# Side-chain substitutions in a minibinder for a Trichoderma C6 zinc finger domain-containing protein

Target sequence: MTEEVMDLVLKYQSGIGAWMDVLDHASNYRRQVTRRAASSALLMYSICALSAKQMSLVGEHSVWEPVAGRFYGQSLRLLIHDLNQLDARYDEVFVATILLCSYELLADPGPDYRKHLEGVSSLLRSHCLSSITTDLDKASFWIYARHDVAMALINYCPTLVATGEWPLAMSGPNCEEDVAGNKVLWLLAKVIELRFAPPGSITQDDYQQSLRDIGTEMDKWWDDLPSTSRGLSSGEVSEDGLSHLWFCVQSAG

Starting binder: MSDEDFAEEFFRKKMKLMTSGMSPPEKKRLMIEIYVFLLEKLLRELEDDAEDDDRKKKDDDDDD

Co-folded model of the target and the binder:
């Protein structure tokens, strides 16, 4: 392992790797992905690409942008090669596509990001949804789900993977706050499906029942909030609430 | 603000959160707050539309 690669792995673990694990107390992307990358050039180059891309945005752009591009190109070539193999390791391929999806978001959140996410959703439907069994597969799905919801909001359409197909199991030992976060993401995706349902795709009776069910589930969500989450406000977010959240982010930066 | 402007602002805020210097616990709580905000906003809009159209009358289980 070169000094450059070691430096980027350390930056990944303290930086964007922690974001990958934001709702994963077991830290599968900082710990298990990094461990597997020791024997996988695909995963190692994907980590380095993502880490260097973050550094190009928060640090010295001229230093890190060429590094990010080099590792991204190497990772993409290995990903294409692995996807063409008869015995492809879909667990590693799925993790690599999640890492590269996050890279694409940072690099250019336009058409390339959308195409990459569509590729990930296609991979999930054809190879992975029925085999999401390991902690890493579950963690990877929930990272994908955050991307899918974001793109659904941007494109004013339902999620690429329908919420009825979501594997709801979570990785590792339960952390009450992580469970609450993933649950509200799932409820948000269900509301998105109703909001952006194609005309005529749902009867009025089914629509009303779904709306009632989501409301009931949201009430349960508030009732079940862990004590560590008592700082979250209930229904008090004003029309300025999103701007307030942005102010907090910018102030911390 | 139009739906298109809102989506672009949300996307930029998501990217800013990903790259911010906030601690992981702070990022977790802020992200959850964003999801709750969006969920409650969309749910209120859907519920308002349903009430305006009297569509609750077609639910035989509705007790008022």
């Amino acid at each position: 392992m070169t000094e450059e690669v070691m430096d980027l792995v350390l930056k990944y673990q303290s930086g964007i790797g922690a974001w990958m694990d934001v709702l994963d107390h077991a830290s599968n992307y900082r710990r298990q992905v990094t461990r597997r990358a020791a024997s996988s050039a695909l995963l190692m180059y994907s980590i380095c690409a993502l880490s260097a891309k973050q550094m190009s945005l928060v640090g010295e752009h001229s230093v890190w942008e060429p590094v990010a591009g080099r590792f991204y190109g190497q990772s993409l070539r290995l990903l294409i090669h692995d996807l063409n193999q008869l015995d492809a390791r879909y667990d590693e391929v799925f993790v690599a596509t999640i890492l590269l999806c996050s890279y694409e978001l940072l690099a250019d959140p336009g058409p390339d990001y959308r195409k990459h996410l569509e590729g990930v959703s296609s991979l999930l439907r054809s190879h992975c949804l029925s085999s999401i069994t390991t902690d890493l597969d579950k963690a990877s799905f929930w990272i994908y789900a955050r991307h899918d919801v974001a793109m659904a909001l941007i494109n004013y359409c339902p999620t690429l993977v329908a919420t009825g197909e979501w594997p709801l199991a979570m990785s590792g030992p339960n952390c009450e706050e992580d469970v609450a976060g993933n649950k509200v993401l799932w409820l948000l995706a269900k509301v998105i499906e109703l909001r952006f349902a194609p005309p005529g795709s749902i009867t009025q009776d089914d629509y009303q029942q779904s709306l009632r069910d989501i409301g009931t589930e949201m009430d349960k969500w508030w009732d079940d909030l862990p004590s560590t989450s008592r700082g979250l406000s209930s229904g008090e977010v004003s029309e300025d609430g999103l701007s307030h959240l942005w102010f907090c982010v910018q102030s911390a930066g | 603000m139009s739906d298109e402007d809102f989506a672009e602002e949300f996307f930029r805020k998501k990217m800013k959160l990903m790259t911010s210097g906030m601690s992981p616990p702070e990022k977790k709580r802020l992200m959850i707050e964003i999801y709750v905000f969006l969920l409650e906003k969309l749910l209120r809009e859907l519920e308002d539309d349903a009430e305006d159209d009297d569509r609750k009358k077609k639910d035989d289980d509705d007790d008022d």

All structures and outcomes here come from computational prediction, and none has been confirmed by experiment.

## Variant 1: D53G and D61R

Binding was modelled for D53G with D61R, which neither helped nor hurt relative to the starting design, the first reference. Position 53, in the binder's second helix, and position 61, in its tail, made no lasting target contact before or after, which probably explains the indifference.

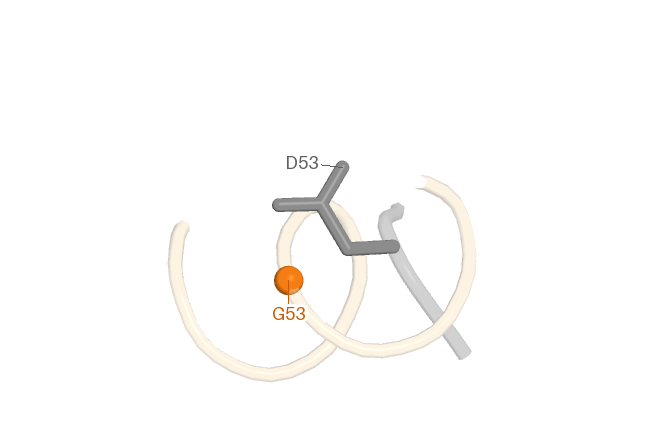
D53G, with no target residue near enough to draw; close-ups show old side chains in gray, new ones in orange and target residues in blue. Only one of the repeated predictions is pictured each time, with dashes for its possible hydrogen bonds; some don't hold up in repeat predictions, and the text doesn't count them.

## Variant 2: E9R and M18Q

E9R with M18Q was expected to leave the complex essentially unchanged. Position 9, in the first helix, stayed clear of the target. Nearby, M18 had rested against target W19, L105 and L106. The pose shifted, and the polar glutamine instead met target V58 and F247 and hydrogen-bonded to Q54, perhaps compensating.

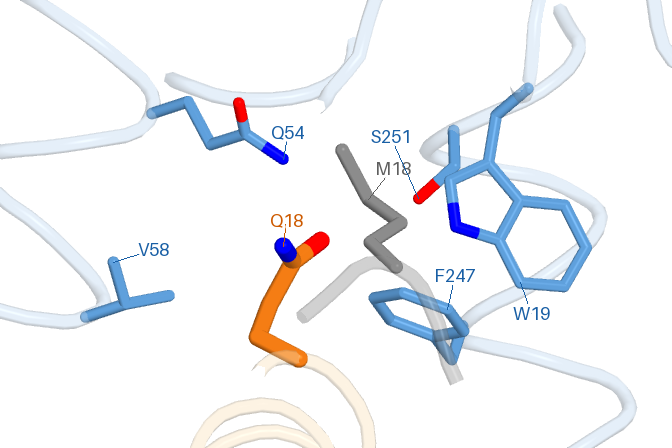
M18Q with target W19, Q54, V58 and F247.

## Variant 3: M18Q and P24W

M18Q with P24W yielded a binder predicted to grip about as firmly as the reference. Q18 kept only target W19. In the second helix, P24 had grazed target A18 and V22, whereas the broad tryptophan ring covered G15, A18 and W19. Gain and loss may have cancelled.

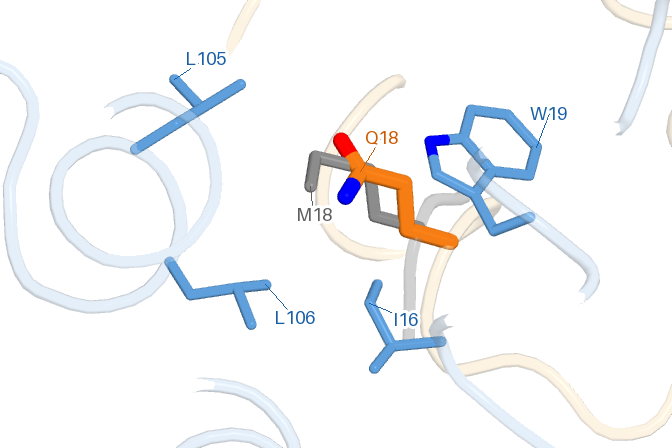
M18Q with target I16, W19, L105 and L106.

## Variant 4: F37A and R55G

F37A with R55G kept predicted affinity near baseline. Alanine gave up the contacts that F37, in the second helix, had made with target V237 and L242, while tail position 55 remained unengaged. The ring was apparently dispensable here.

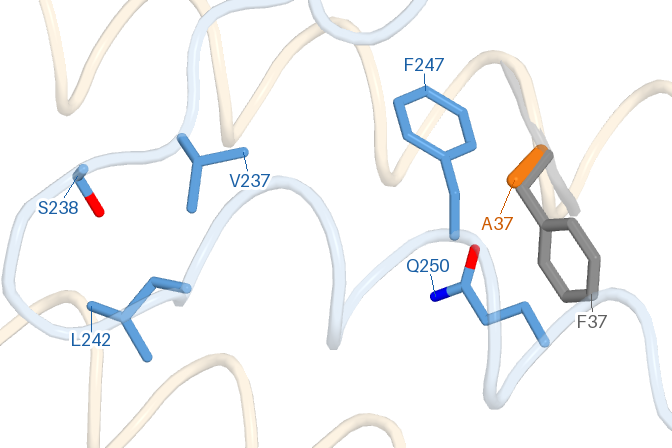
F37A with target V237, S238 and L242.

## Variant 5: K13I and L39A

K13I with L39A was expected to improve binding, and this variant became the reference. In the first helix, K13 had lain against target L242 and W246; isoleucine retained W246 without bringing a charge to that greasy surface. In the second helix, L39 had touched target L187, L188, V191 and M218, and alanine kept L188 and M218.

Elsewhere, the backbone of binder M18 gained a hydrogen bond to target Q54, while binder M31 lost several contacts. Removing charge or bulk may have let the helices settle better, but neither substitution was tested alone.

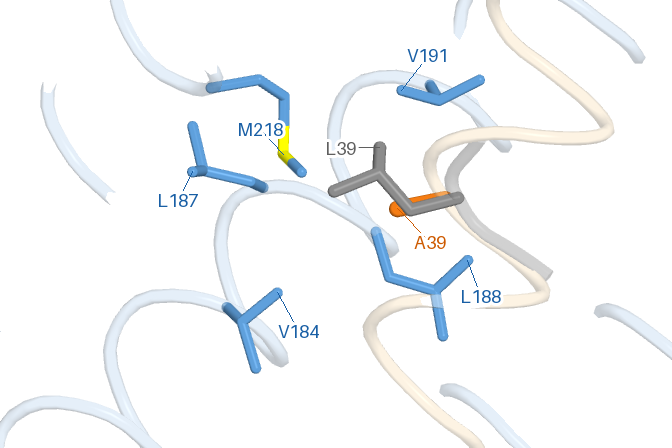
L39A with target L187, L188, V191 and M218.

## Variant 6: E9K and K28V

With E9K and K28V, the modelled complex was less stable, so the reference stood. E9, which now lay against target L242 and W246, became a lysine that only brushed W246. In the second helix, K28 had touched target V22 and L23 and formed a salt bridge with D178. Valine touched V22 and E177 but could not pair with a carboxylate. The lost bridge is a plausible cause, although E9K may have contributed.

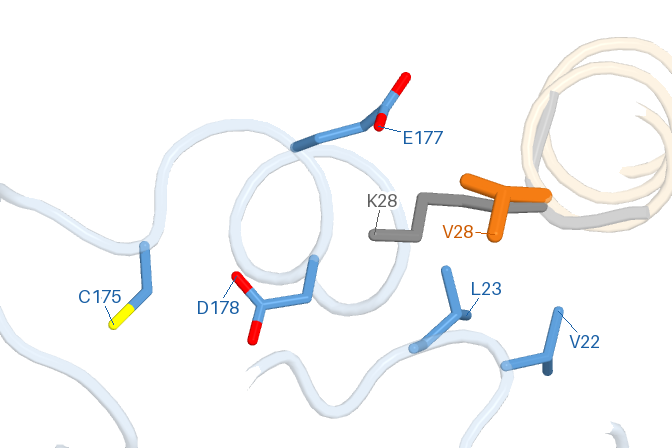
K28V with target V22, L23, E177 and D178.

## Variant 7: K14L and K56P

Binding was modelled for K14L with K56P, which helped, and both were carried into the new reference. In the first helix, K14 had contacted target L105 and A150; leucine sat against W19 and L105. Tail position 56 touched nothing steadily in either form. Removing a charge from nonpolar surroundings seems the likelier explanation, though an indirect effect of proline cannot be excluded.

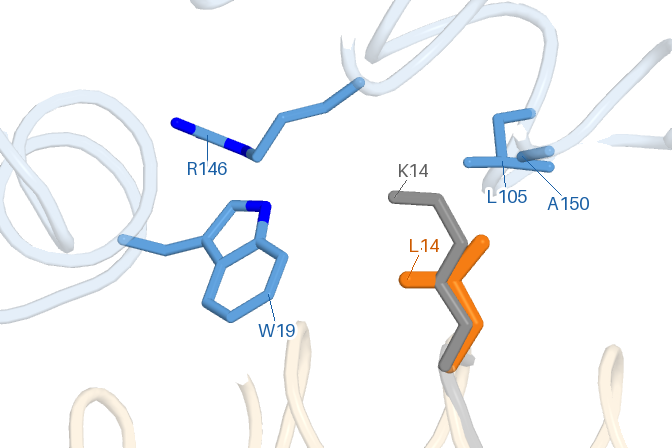
K14L with target W19, L105, R146 and A150.

## Variant 8: E9R and D61R

E9R with D61R was expected to leave the complex about as strong as the reference. Position 9 traded target L242 for W246, and position 61 stayed unengaged. Another tolerated positive charge at position 9 pointed further toward K28V as the liability in variant 6.

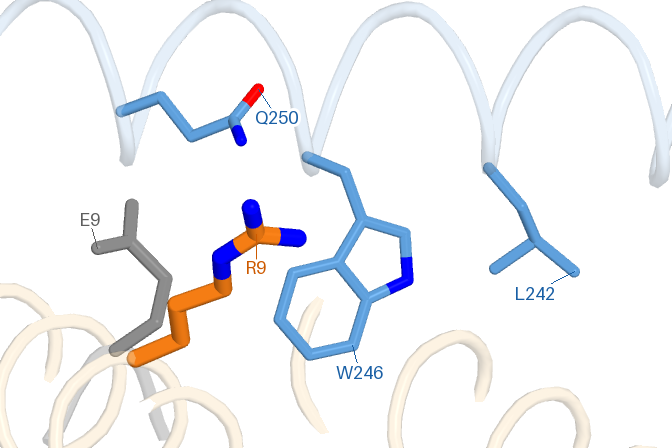
E9R with target L242, W246 and Q250.

## Variant 9: F11I and L17I

F11I with L17I gave a binder predicted to hold just as firmly. In the first helix, position 11 kept target P109 and exchanged L105 for I154, while position 17 kept W19 and added V249. Both remained hydrophobic, which may have been sufficient.

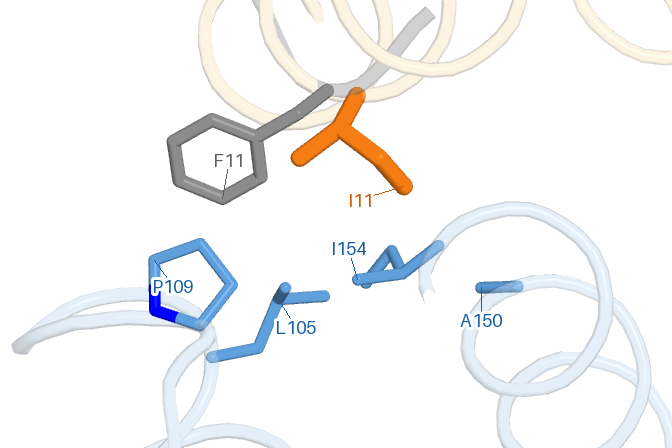
F11I with target L105, P109 and I154.

## Variant 10: A7I and F10Y

Against the reference, A7I with F10Y held computed affinity steady. These first-helix residues both lost target I154: I7 touched L153 and Y156, and Y10 kept A150 and L153. Backbone hydrogen bonds from binder D3 and E4 to target Y156 also disappeared, possibly offset by new packing elsewhere.

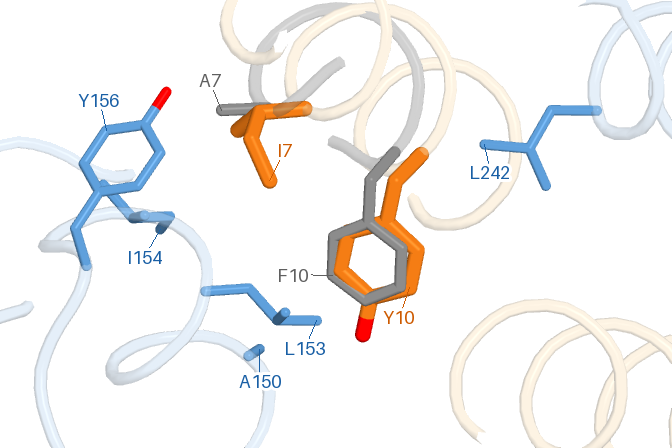
F10Y and A7I with target A150, L153, I154 and Y156.

## Variant 11: E9R and V36E

E9R with V36E was expected to leave binding as it was. R9 left target L242 and hydrogen-bonded to S243. In the second helix, E36 kept valine's contacts with target V184 and W221 but lost W222, as did the hydrogen bond from binder E40. A carboxylate is usually costly among nonpolar residues, and the contacts did not clearly explain this tolerance.

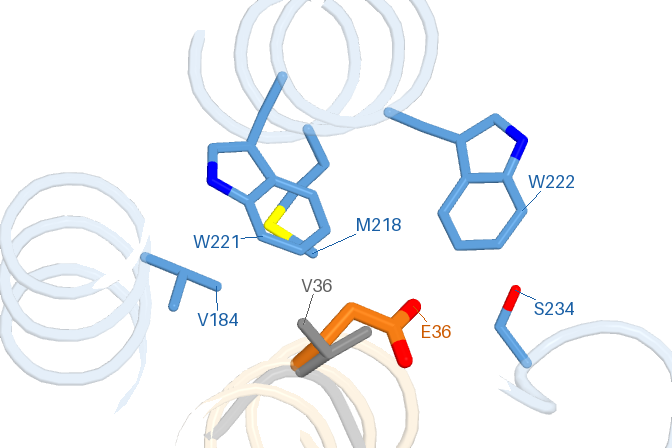
V36E with target V184, W221 and W222.

## Variant 12: D3W and L14V

Given D3W and L14V, the predicted complex was about as stable as before. Near the binder's N-terminus, tryptophan lost the backbone hydrogen bond of D3 to target Y156 but spread across Y156, R195 and F196. The shorter V14 lost target W19 and scarcely reached L105. Either tryptophan compensated, or being uncharged mattered more at position 14 than leucine's reach.

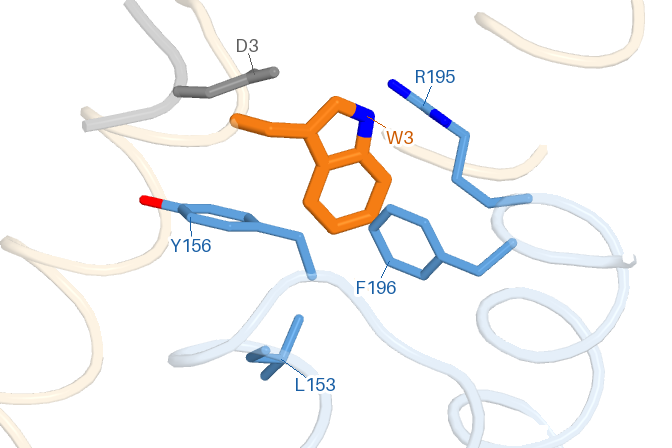
D3W with target Y156, R195 and F196.

## Variant 13: F10Y and K16A

Binding was computed for F10Y with K16A, which made no appreciable difference. Tyrosine again kept target A150 and L153 and lost I154. In the first helix, A16 touched target W246 and V249 just as lysine had, suggesting that the long charged side chain added little.

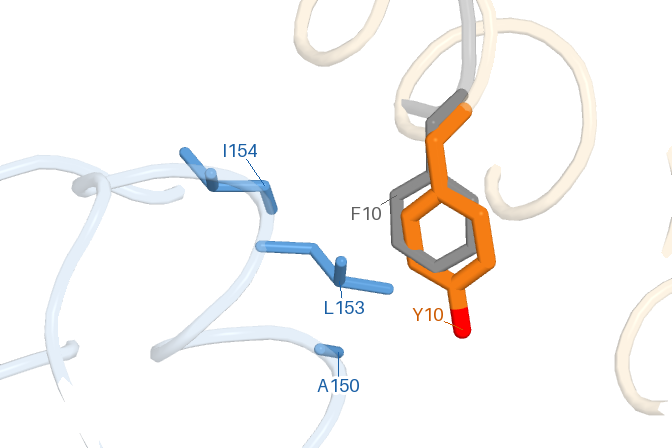
F10Y with target A150, L153 and I154.

## Variant 14: M18Q and M22H

M18Q with M22H was expected to leave the complex much the same. Glutamine kept target I16 and W19 but lost S102, L105, L106 and the bond to Q54. In the loop between the binder's helices, H22 retained methionine's contact with target A252 and hydrogen-bonded to the backbone of C248 and V249, perhaps balancing those losses.

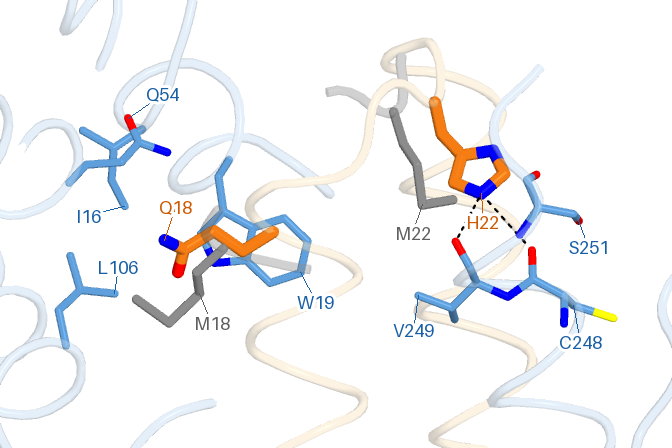
M18Q and M22H with target I16, W19, C248 and V249.

## Variant 15: F11L and L30F

F11L with L30F produced a binder with a predicted grip like that of the reference. L11 kept target P109 but lost L105. In the second helix, L30 had touched target V249, whereas phenylalanine found no consistent partner. Neither lost contact appeared essential.

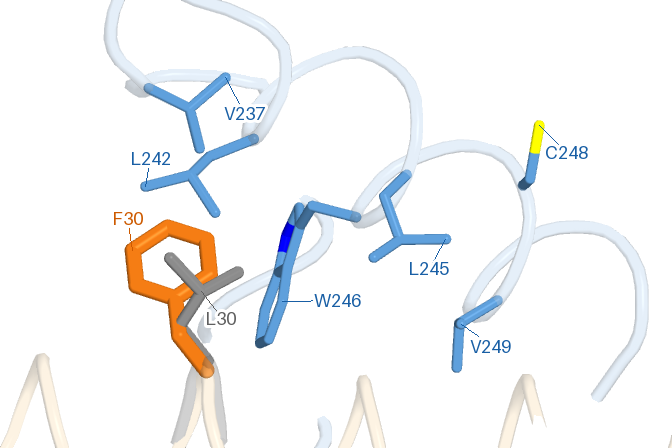
L30F with target L245, W246 and V249.

## Variant 16: E33R and L43V

E33R with L43V left modelled affinity at baseline. In the second helix, R33 kept target L232 and added L245, while the smaller V43 kept V191 and lost I214. Position 33 seemed to contribute through its carbon chain, whichever charge it carried.

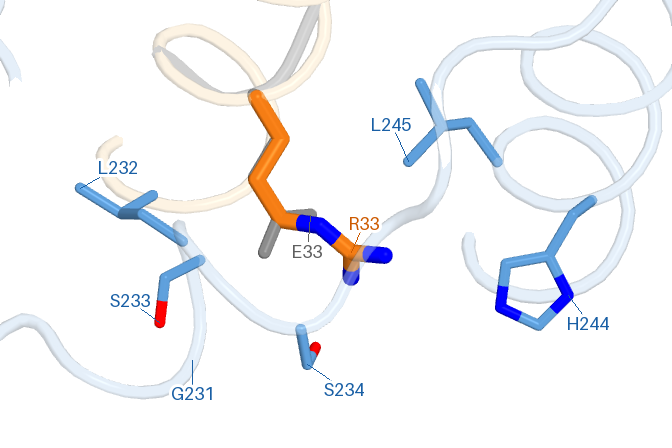
E33R with target G231, L232 and L245.

## The final design

Variant 7, carrying K13I, K14L, L39A and K56P, was the best overall. Its interface was confidently modelled, and its predicted binding was far better than that of the start.

Final binder: MSDEDFAEEFFRILMKLMTSGMSPPEKKRLMIEIYVFLAEKLLRELEDDAEDDDRPKKDDDDDD

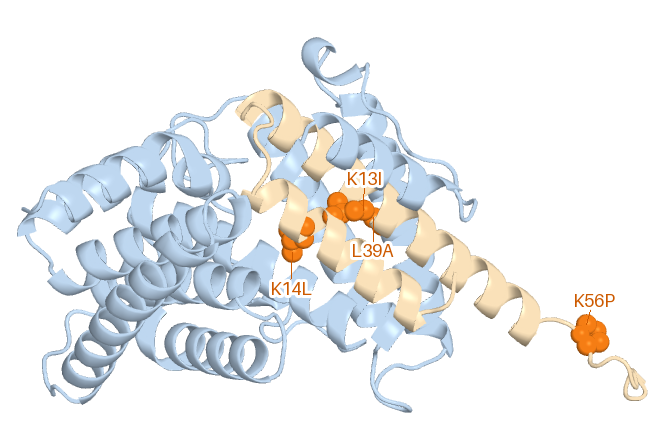
The final complex, with the target in pale blue, the binder in pale orange and the substituted side chains as orange spheres.

## What the target wants from a binder

The predictions favored two helices presenting largely nonpolar faces. On the first, they favored uncharged aliphatic residues at position 13, against target L242, L245 and W246, and at position 14, beside W19 and L105. Binder position 10 accepted either phenylalanine or tyrosine, and position 11 accepted several hydrophobic residues.

On the second helix, they favored lysine at position 28, paired with target D178, and a small residue at position 39, facing L188 and M218. Binder I32, Y35 and L46 also made broad contacts but were never varied.

The predictions argued against lysine at positions 13 and 14 and against losing the salt bridge at position 28, although each inference rests on paired substitutions. Charge changes in the tail and larger side chains at positions 3, 7, 24 and 30 brought no predicted gain in the combinations tried.